# A nanobody against a DUF3006 domain-containing protein: the run, swap by swap

The target is a DUF3006 domain-containing protein from Gammaproteobacteria; the sequence may be one domain of it. The binder is a nanobody, numbered sequentially along the chain.

Target sequence: MKFDMSIDDNYASFIDKESGEAVFVESFDNVDFEVRIGTVTDSQEAGIIRAKTSDELNTKLEEVFRKFKGK

Starting binder sequence: EVQLQASGGGLVQAGGSLRLSCAASGSIIGSYLVAWYRQSPGKERELVAKSGPFGTSYADSVKGRFTISNDAAKNTVDLQMNSLKPEDTAVYYCNAAPASGNSRESDPNSVWGQGTQVTVSS

Predicted complex (target, then binder):
């Protein structure tokens, strides 16, 4: 799963059509980004990311996703 | 193909109410995630209210005063604004992004409606 959210986006979804895995991100202040992980219909809270750049945000999204999968 | 039209803006006294509507030319409820944004002069556009995987979400500045809701009969997503303050004065925009697949507000395939001016006098 590739993460390419902009730091200026207030929301994003990343859906793997083959596996059904989904990551949802929402932020009102563009400093703290709430993350949910699961499927489109059944997701759970996966934490809050604090980031100042798009690169930092996407790196942390990949880390949170990897941790969620338990590898 | 979905086209959006935001309406319901106007001039209102502080403490008053307005109801904004985001009308769609195609089926929007269940197919799109819809959000309301606003932009005041000299400020960046800000997310006000959103429906989606997090449920209905609101900016802290409007929580308890604004309510986003669907009207399936009219095929609209509405924003009820109560207890309006002069600080709520802005152009209000609705945005729709596909509910399936990858999406974000910066996606060139996301859909924006025309803005509607809300002016709250003291």
């Amino acid at each position: 799963m590739k993460f390419d959210m902009s730091i200026d986006d207030n929301y994003a979804s990343f859906i793997d059509k083959e596996s059904g895995e989904a990551v949802f991100v929402e932020s009102f202040d563009n400093v703290d980004f709430e993350v949910r992980i699961g499927t489109v219909t059944d997701s759970q809270e996966a934490g809050i990311i604090r980031a100042k750049t798009s690169d930092e945000l996407n790196t942390k999204l990949e880390e949170v996703f990897r941790k969620f999968k338990g590898k | 193909e979905v086209q959006l039209q935001a309406s319901g803006g106007g001039l209102v006294q502080a403490g008053g109410s307005l109801r904004l509507s985001c009308a769609a030319s195609g089926s929007i409820i269940g197919s799109y995630l819809v959000a309301w944004y606003r932009q005041s002069p000299g400020k960046e556009r800000e997310l006000v209210a959103k429906s989606g995987p997090f449920g209905t979400s609101y900016a802290d500045s409007v929580k308890g005063r604004f309510t986003i809701s669907n009207d399936a009969a009219k095929n609209t997503v509405d924003l009820q604004m109560n207890s309006l303050k002069p600080e709520d004065t802005a152009v209000y925009y609705c945005n729709a992004a596909p509910a399936s697949g990858n999406s974000r507000e910066s996606d060139p395939n996301s859909v924006w409606g025309q803005g509607t001016q809300v002016t709250v006098s003291s």

Structures and binding outcomes alike are computed here, not measured in any experiment.

## The site and the starting interface

The target offers a mixed surface. Its strands present aromatic and aliphatic side chains (Y11, F14, I15, F24, V25) beside charged ones (E26, E34, R36). Its loops add an acidic patch (D4, D8, D9), with N10 and F28 close by.

In the starting model, the binder's CDR2 covered the strand face. F54 lay across the target's F24, V25, E26, E34 and R36, while S57 hydrogen-bonded to E26 and, with A59 and the framework residue L47, contacted F28. CDR3 covered the rest. G101 and S103 hydrogen-bonded to the target's S13, N102 reached F14 and I15, and R104, E105 and S106 met the acidic loop.

## S57N, Y58L, R104V and E105D

The first variant carried two swaps in CDR2 and two in CDR3. S57 had its hydrogen bond to the target's E26, and Y58 only grazed F28. R104 formed a salt bridge with D4 and lay against D9 and A12. E105 hydrogen-bonded to the backbone of N10, despite sitting near the like-charged D9.

For binding to the target, the set was predicted to be strongly harmful, so the starting design remained the incumbent. The model gave no trustworthy placement for the new side chains. R104V probably contributed, since valine has no charge to offer D4, but the four effects cannot be separated.

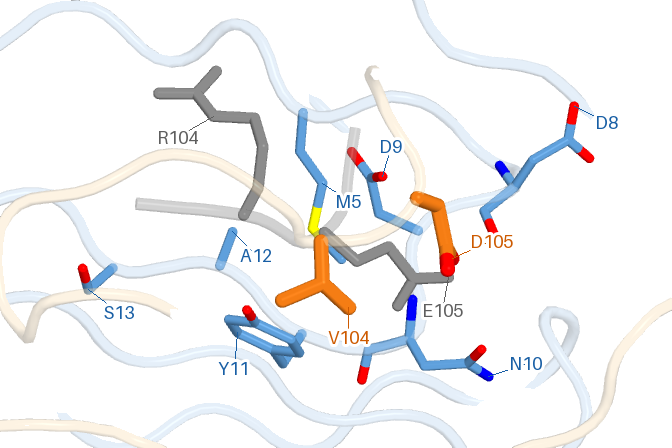
Close-up of R104V and E105D laid onto the earlier design's pose, with the old side chains gray, the new ones orange and target residues including D9, N10 and Y11 blue. These views use one predicted model apiece and draw its polar contacts as dashes; some don't hold up in repeat predictions, and the text doesn't count them.

## F54W

This variant made one swap at the centre of CDR2, where F54 touched the target's F24, V25, E26, E34 and R36.

Assessed alone, F54W gave a binder predicted to perform about like the incumbent, which was kept. W54 still packed against F24 and R36 but lost its contacts with V25, E26 and E34. Tryptophan is also large and aromatic, which may be why the narrower footprint cost little.

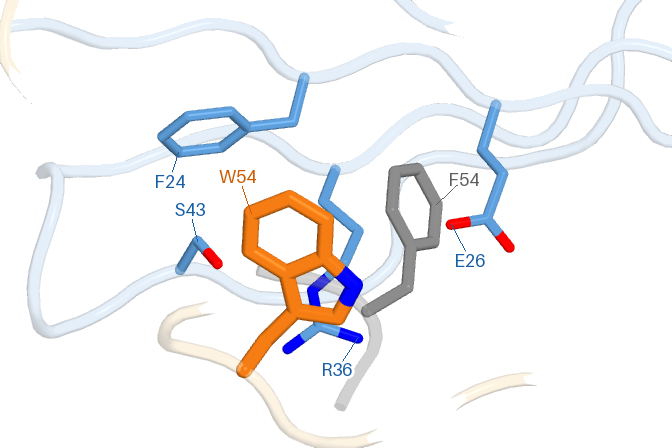
Close-up of F54W, with the old binder laid onto the new pose and the target's F24, E26, R36 and S43 drawn.

## Y58M, A97M, G101V and N102W

Again built on the starting design, this variant changed one CDR2 residue and three in CDR3. Y58 grazed the target's F28, A97 sat on Y11, and G101 gave a backbone hydrogen bond to S13. N102 packed on F14 while its side chain hydrogen-bonded to the backbone of I15.

Relative to the incumbent, the four swaps weakened the predicted association with the target, and the incumbent stood. None of the new residues was placed with confidence. One plausible cost is N102W, which trades a compact amide for a bulky, mostly nonpolar ring system, though any of the others could share the blame.

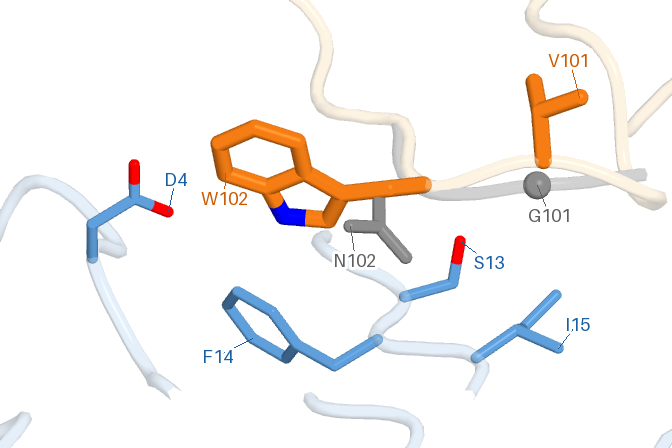
Close-up of N102W and G101V, with the target's D4, S13, F14 and I15 drawn.

## S106G

A single swap near the end of the CDR3 contact region. S106 hydrogen-bonded to the target's D9 through both its backbone and its side chain.

Under S106G, predicted binding to the target was worse, and the incumbent was retained. The position of G106 could not be modelled reliably. Glycine has no side chain and makes a loop more flexible, so a less settled CDR3 is a reasonable guess.

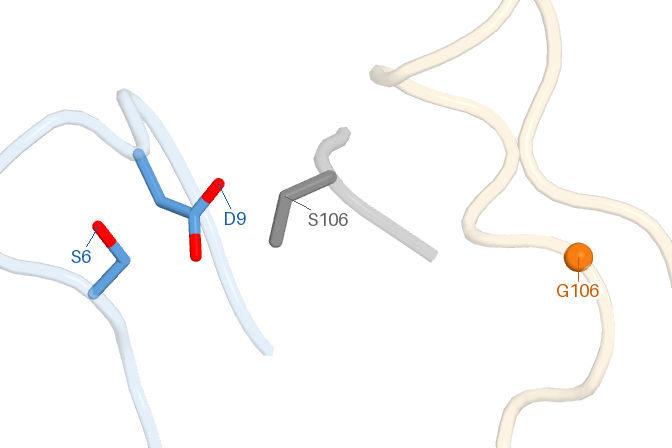
Close-up of S106G laid onto the earlier design's pose, with the target's S6 and D9 drawn.

## F54H, A97R, S100R and R104E

This variant altered F54, with its broad contact on the target's strands; A97, which sat on Y11; S100, which grazed I15; and R104, the salt-bridge partner of D4.

For binding to the target, the combination was predicted to be strongly harmful, and the incumbent did not change. No dependable contacts emerged for the new residues. The likeliest single problem is R104E, which puts a negative charge where a positive one had faced D4 and D9, but the swaps were never separated.

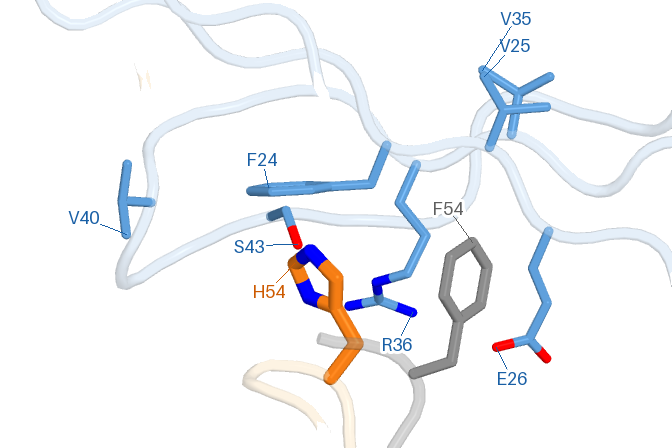
Close-up of F54H laid onto the earlier design's pose, with target residues including F24, E26 and R36 drawn.

## E105L and S106Q

Two neighbours in CDR3 changed together. E105 packed on the target's D9, N10 and Y11 and hydrogen-bonded to the backbone of N10; S106 held D9 by hydrogen bonds.

Assessed as a pair, E105L and S106Q gave a binder predicted to underperform the incumbent, which stayed in place. The model left both new side chains unsettled. Leucine cannot make the hydrogen bond that E105 made, a probable loss, though S106Q may have added to it.

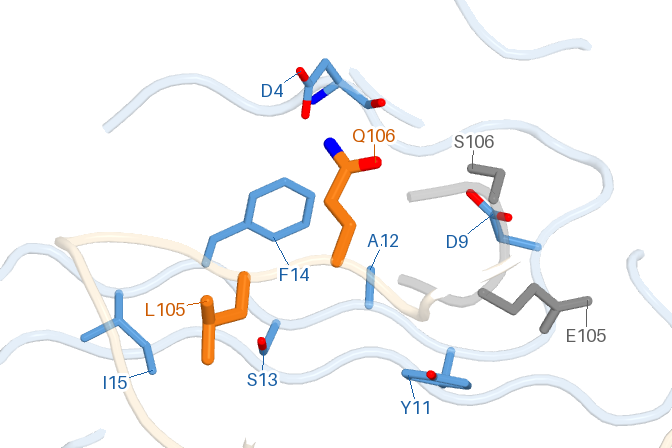
Close-up of E105L and S106Q laid onto the earlier design's pose, with target residues including D9, Y11 and S13 drawn.

## S103H and R104H

Two adjacent histidines entered CDR3. S103 made backbone hydrogen bonds to the target's S13, and R104 carried the salt bridge to D4.

Relative to the incumbent, the pair weakened the predicted association with the target, so the starting design still led. Neither histidine was confidently positioned. Histidine is largely uncharged at neutral pH, making it a poor stand-in for arginine beside D4 and D9; how much S103H mattered is unknown.

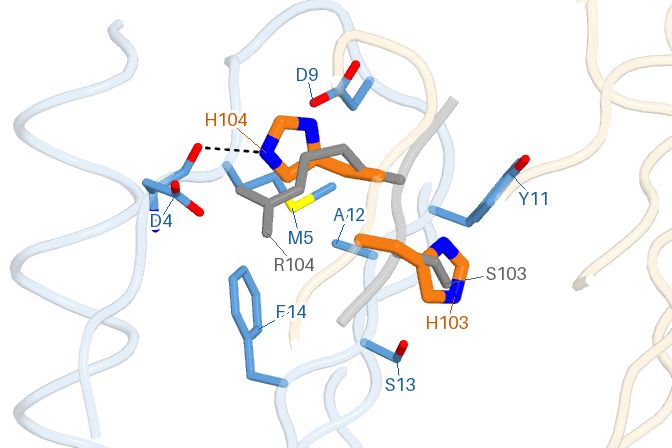
Close-up of R104H and S103H, with target residues including D4, D9 and S13 drawn.

## F54W, A99L, S103Y and E105D

This variant combined one CDR2 swap with three in CDR3. F54 spanned the target's strands, A99 grazed I15, S103 bonded to S13 through its backbone, and E105 sat over N10 and Y11 near D9.

Under these four swaps, predicted binding to the target was far better, and the variant became the incumbent. Y103 kept the backbone bonds to S13 and added packing on the target's Y11. D105 hydrogen-bonded to the backbones of both N10 and Y11. L99 made only light contacts, and W54 covered F24 and R36. Elsewhere, K50 left Y11 for a salt bridge with E26. The added aromatic contact on Y11 probably helped, but credit belongs to the set; F54W alone had changed little in the original design.

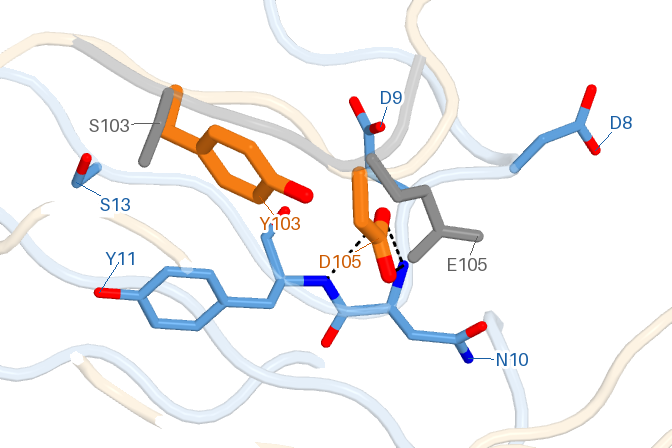
Close-up of E105D and S103Y, with the target's D8, D9, N10, Y11 and S13 drawn.

## S110N

Built on the new incumbent, this variant changed one residue late in CDR3. S110 had no steady contact with the target.

For binding to the target, S110N was predicted to be beneficial, and it was carried forward. Yet N110 made no steady contact either, and R104 lost its hydrogen bond to the backbone of D4. The contacts do not explain the gain.

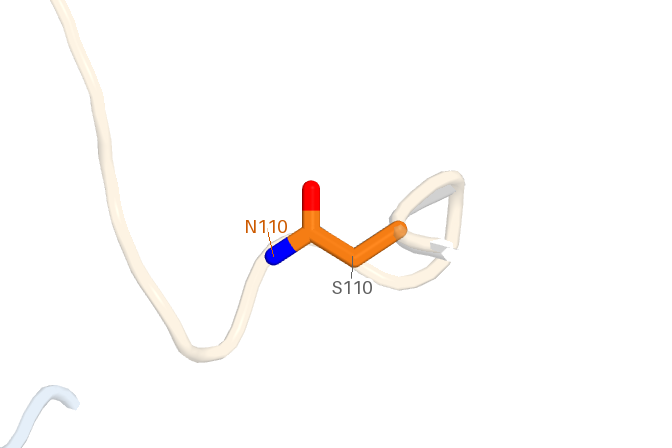
Close-up of S110N, with no target residue close enough to be drawn.

## S57R, G101D, Y103V and R104K

Four swaps went into the improved binder. S57 hydrogen-bonded to the target's E26, G101 and Y103 held S13 through their backbones, Y103 also covered Y11, and R104 lay on D9.

Assessed together, they gave a binder predicted to fall far below the incumbent, which was kept. This happened despite new salt bridges from R57 to E26 and E34, and from K104 to D4. The backbone bonds to S13 survived, but V103 no longer packed on Y11. Losing that aromatic contact is a likely cost, with the other swaps as possible accomplices.

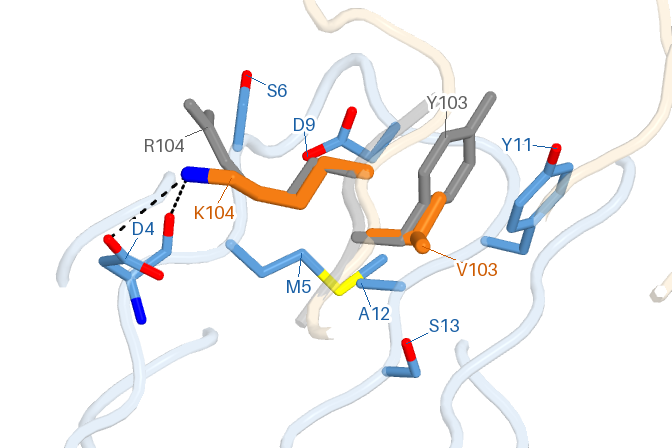
Close-up of R104K and Y103V, with target residues including D4, D9, Y11 and S13 drawn.

## Y103T and D105S

Two CDR3 residues that shared the target's Y11 were changed. Y103 packed on it, while D105 packed on N10 and Y11 and hydrogen-bonded to both backbones.

Relative to the incumbent, the pair greatly weakened the predicted association with the target, and the incumbent held. T103 kept its backbone bonds to S13 but not the packing on Y11. S105 bonded to D9 and to the backbone of N10, yet no longer packed on N10, and S106 lost its packing on D8 and D9. Threonine has no aromatic ring to lay on Y11, a probable factor that D105S obscures.

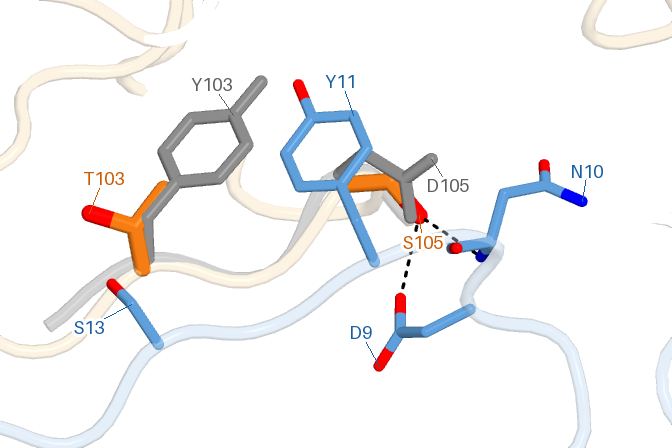
Close-up of D105S and Y103T, with the target's D9, N10, Y11 and S13 drawn.

## S100T and Y103K

Here S100, which grazed the target's I15 and K17, changed along with Y103, which packed on Y11 and held S13 by its backbone.

Under S100T and Y103K, predicted binding to the target was far worse, and the incumbent was unchanged. T100 still grazed I15. K103 kept the S13 bonds but lost the packing on Y11, even as R104 regained a salt bridge with D4. Lysine is long but not aromatic, which probably matters here.

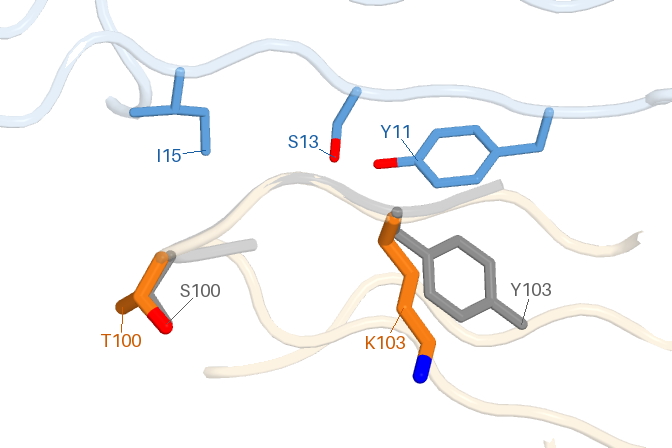
Close-up of Y103K and S100T, with the target's Y11, S13 and I15 drawn.

## L33Y, S57T, G101Q and S106Y

This variant touched all three CDRs. L33 packed on the target's Y11, S57 bonded to E26, G101 bonded to S13 through its backbone, and S106 packed on D8 and D9 while hydrogen-bonding to D9.

For binding to the target, the set was predicted to be harmful, so the incumbent remained. Y33 reached F24 as well as Y11, and T57 and Q101 kept their predecessors' hydrogen bonds. Y106, however, shifted its packing from D8 and D9 to N10. Its bulk may suit this tight spot poorly, though no swap was tested alone.

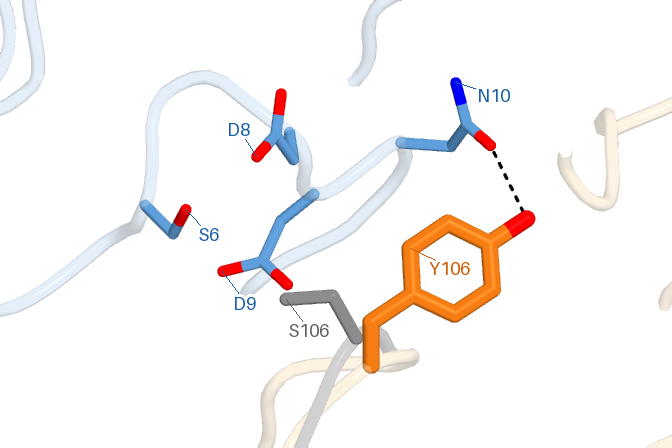
Close-up of S106Y, with the target's S6, D8, D9 and N10 drawn.

## L33F and S106A

Two of the same positions changed again. L33 packed on the target's Y11; S106 lay on D8 and D9 and bonded to D9 through backbone and side chain.

Assessed together, L33F and S106A gave a binder predicted to outperform the incumbent, and it took over that role. A106 kept the packing and the backbone hydrogen bond, losing only the side-chain one. F33 merely grazed Y11 and F24. K50 returned from E26 to Y11, and W54 gained V25. A small side chain at 106 seems to be enough, but the pair shares the credit.

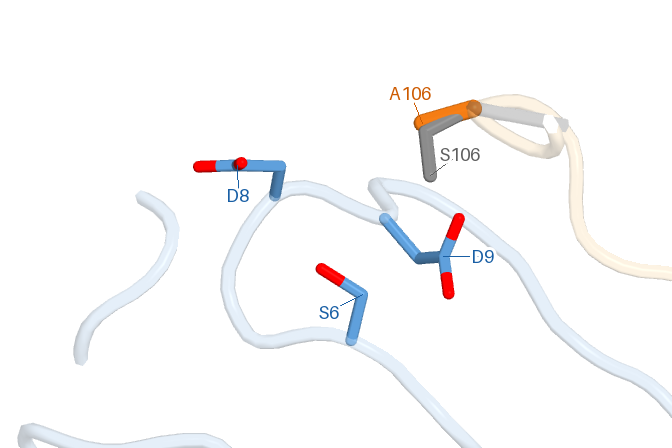
Close-up of S106A, with the target's S6, D8 and D9 drawn.

## F33L and V34M

This variant restored leucine at 33 and changed its neighbour. F33 grazed the target's Y11 and F24; V34 had no steady contact.

Relative to the incumbent, the two swaps did not appreciably alter the predicted association with the target, and the incumbent was kept. L33 packed on Y11 and K50 regained its salt bridge with E26, while W54 lost V25 and E26. These gains and losses may roughly cancel.

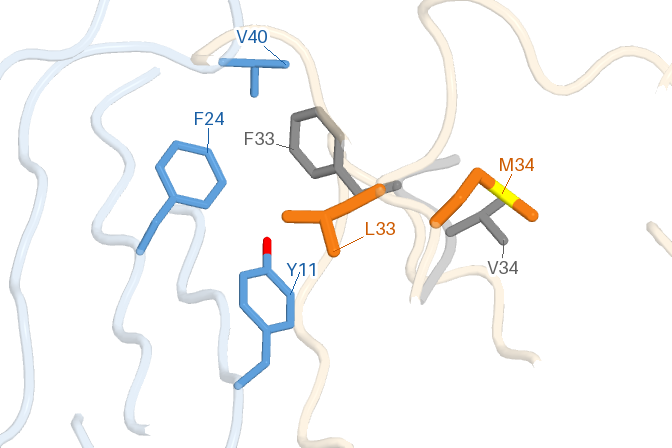
Close-up of F33L and V34M, with the target's Y11, F24 and V40 drawn.

## Y58I, A59S, S100D and G101Y

Two CDR2 and two CDR3 residues changed. Y58 grazed the target's F28 and A59 packed on it; S100 grazed I15, and G101 bonded to S13 through its backbone.

Under these swaps, predicted binding to the target was far worse, and the incumbent stood. All four new residues largely kept the old contacts. W54 lost V25 and E26, and P53 lost F24, but F33 packed more firmly on Y11 and F24. The contacts do not account for so large a drop.

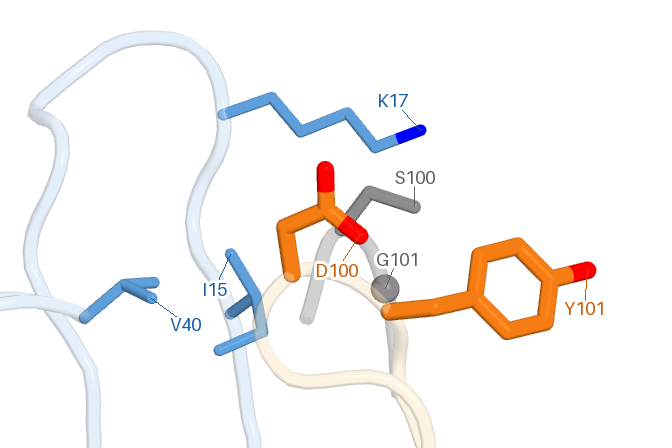
Close-up of G101Y and S100D, with the target's I15, K17 and V40 drawn.

## Y58I and D105Y

Y58I appeared again, now with D105Y. Y58 grazed the target's F28, and D105 packed on N10 and Y11 and hydrogen-bonded to their backbones.

For binding to the target, the pair was predicted to be strongly harmful, leaving the incumbent in place. Neither new side chain settled into a reliable pose. Tyrosine is bulkier than aspartate and lacks its charge, so it probably cannot replace D105's compact bonding, though Y58I may also contribute.

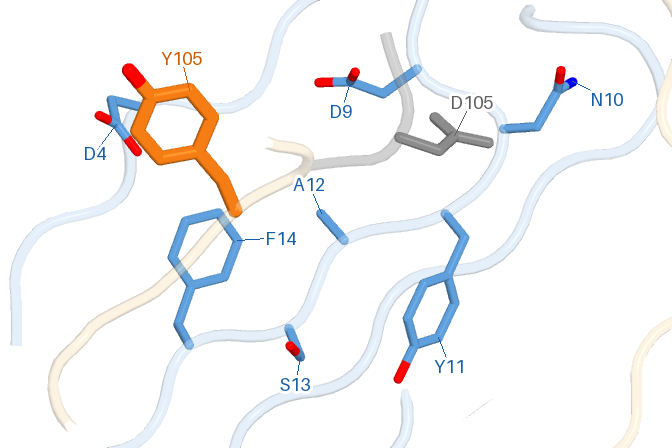
Close-up of D105Y laid onto the earlier design's pose, with target residues including D9, N10 and Y11 drawn.

## The final design

The overall best was the variant that added L33F and S106A. It also carries F54W, A99L, S103Y, E105D and S110N, and is predicted to bind far better than the starting design.

Final binder sequence: EVQLQASGGGLVQAGGSLRLSCAASGSIIGSYFVAWYRQSPGKERELVAKSGPWGTSYADSVKGRFTISNDAAKNTVDLQMNSLKPEDTAVYYCNAAPLSGNYRDADPNNVWGQGTQVTVSS

In its confident model, W54 packs across the target's F24, V25, E26, E34, V35 and R36 and hydrogen-bonds to E34. Y103 and D105 hold Y11, and A106 rests on D8 and D9.

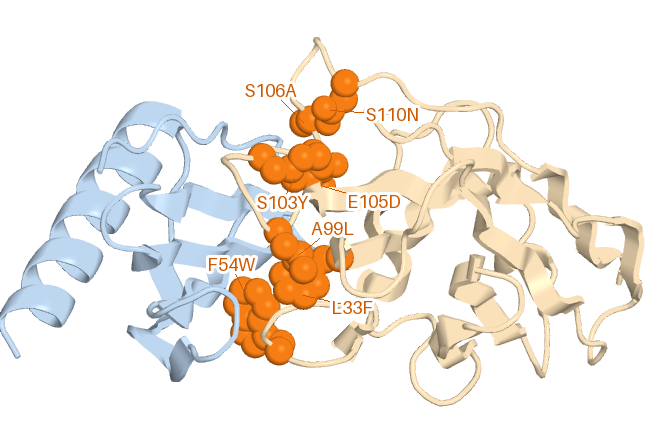
The whole final complex, with the target pale blue, the binder pale orange and the side chains that differ from the start shown as orange spheres.

## What this target wants from a binder

The predictions favor a large aromatic residue at 54, over the target's F24 and R36. Phenylalanine and tryptophan scored alike in the original design; histidine appeared only in a failing set.

At 103 they favor tyrosine, which packs on the target's Y11. Valine, threonine and lysine all kept backbone bonding to S13 but lost that packing, and every variant carrying them fell far behind, always with other swaps present.

At 105 they favor a short acidic residue that bonds to the backbones of N10 and Y11, even with D9 nearby. Leucine, serine and tyrosine all appeared in losing variants. At 104, arginine suits the acidic loop; valine, glutamate, histidine and even lysine came only with losses, none tested alone.

At 106, small but not glycine looks best: S106G failed by itself, while alanine kept its contacts with D8 and D9 in a winning pair. Glycine at 101 and serine at 57 are also safest left alone, since every set that replaced them lost, even when hydrogen bonds survived or salt bridges were gained. New charge pairs are therefore no guarantee of a better binder. Position 33 seems tolerant of leucine or phenylalanine, and the benefit of S110N remains unexplained.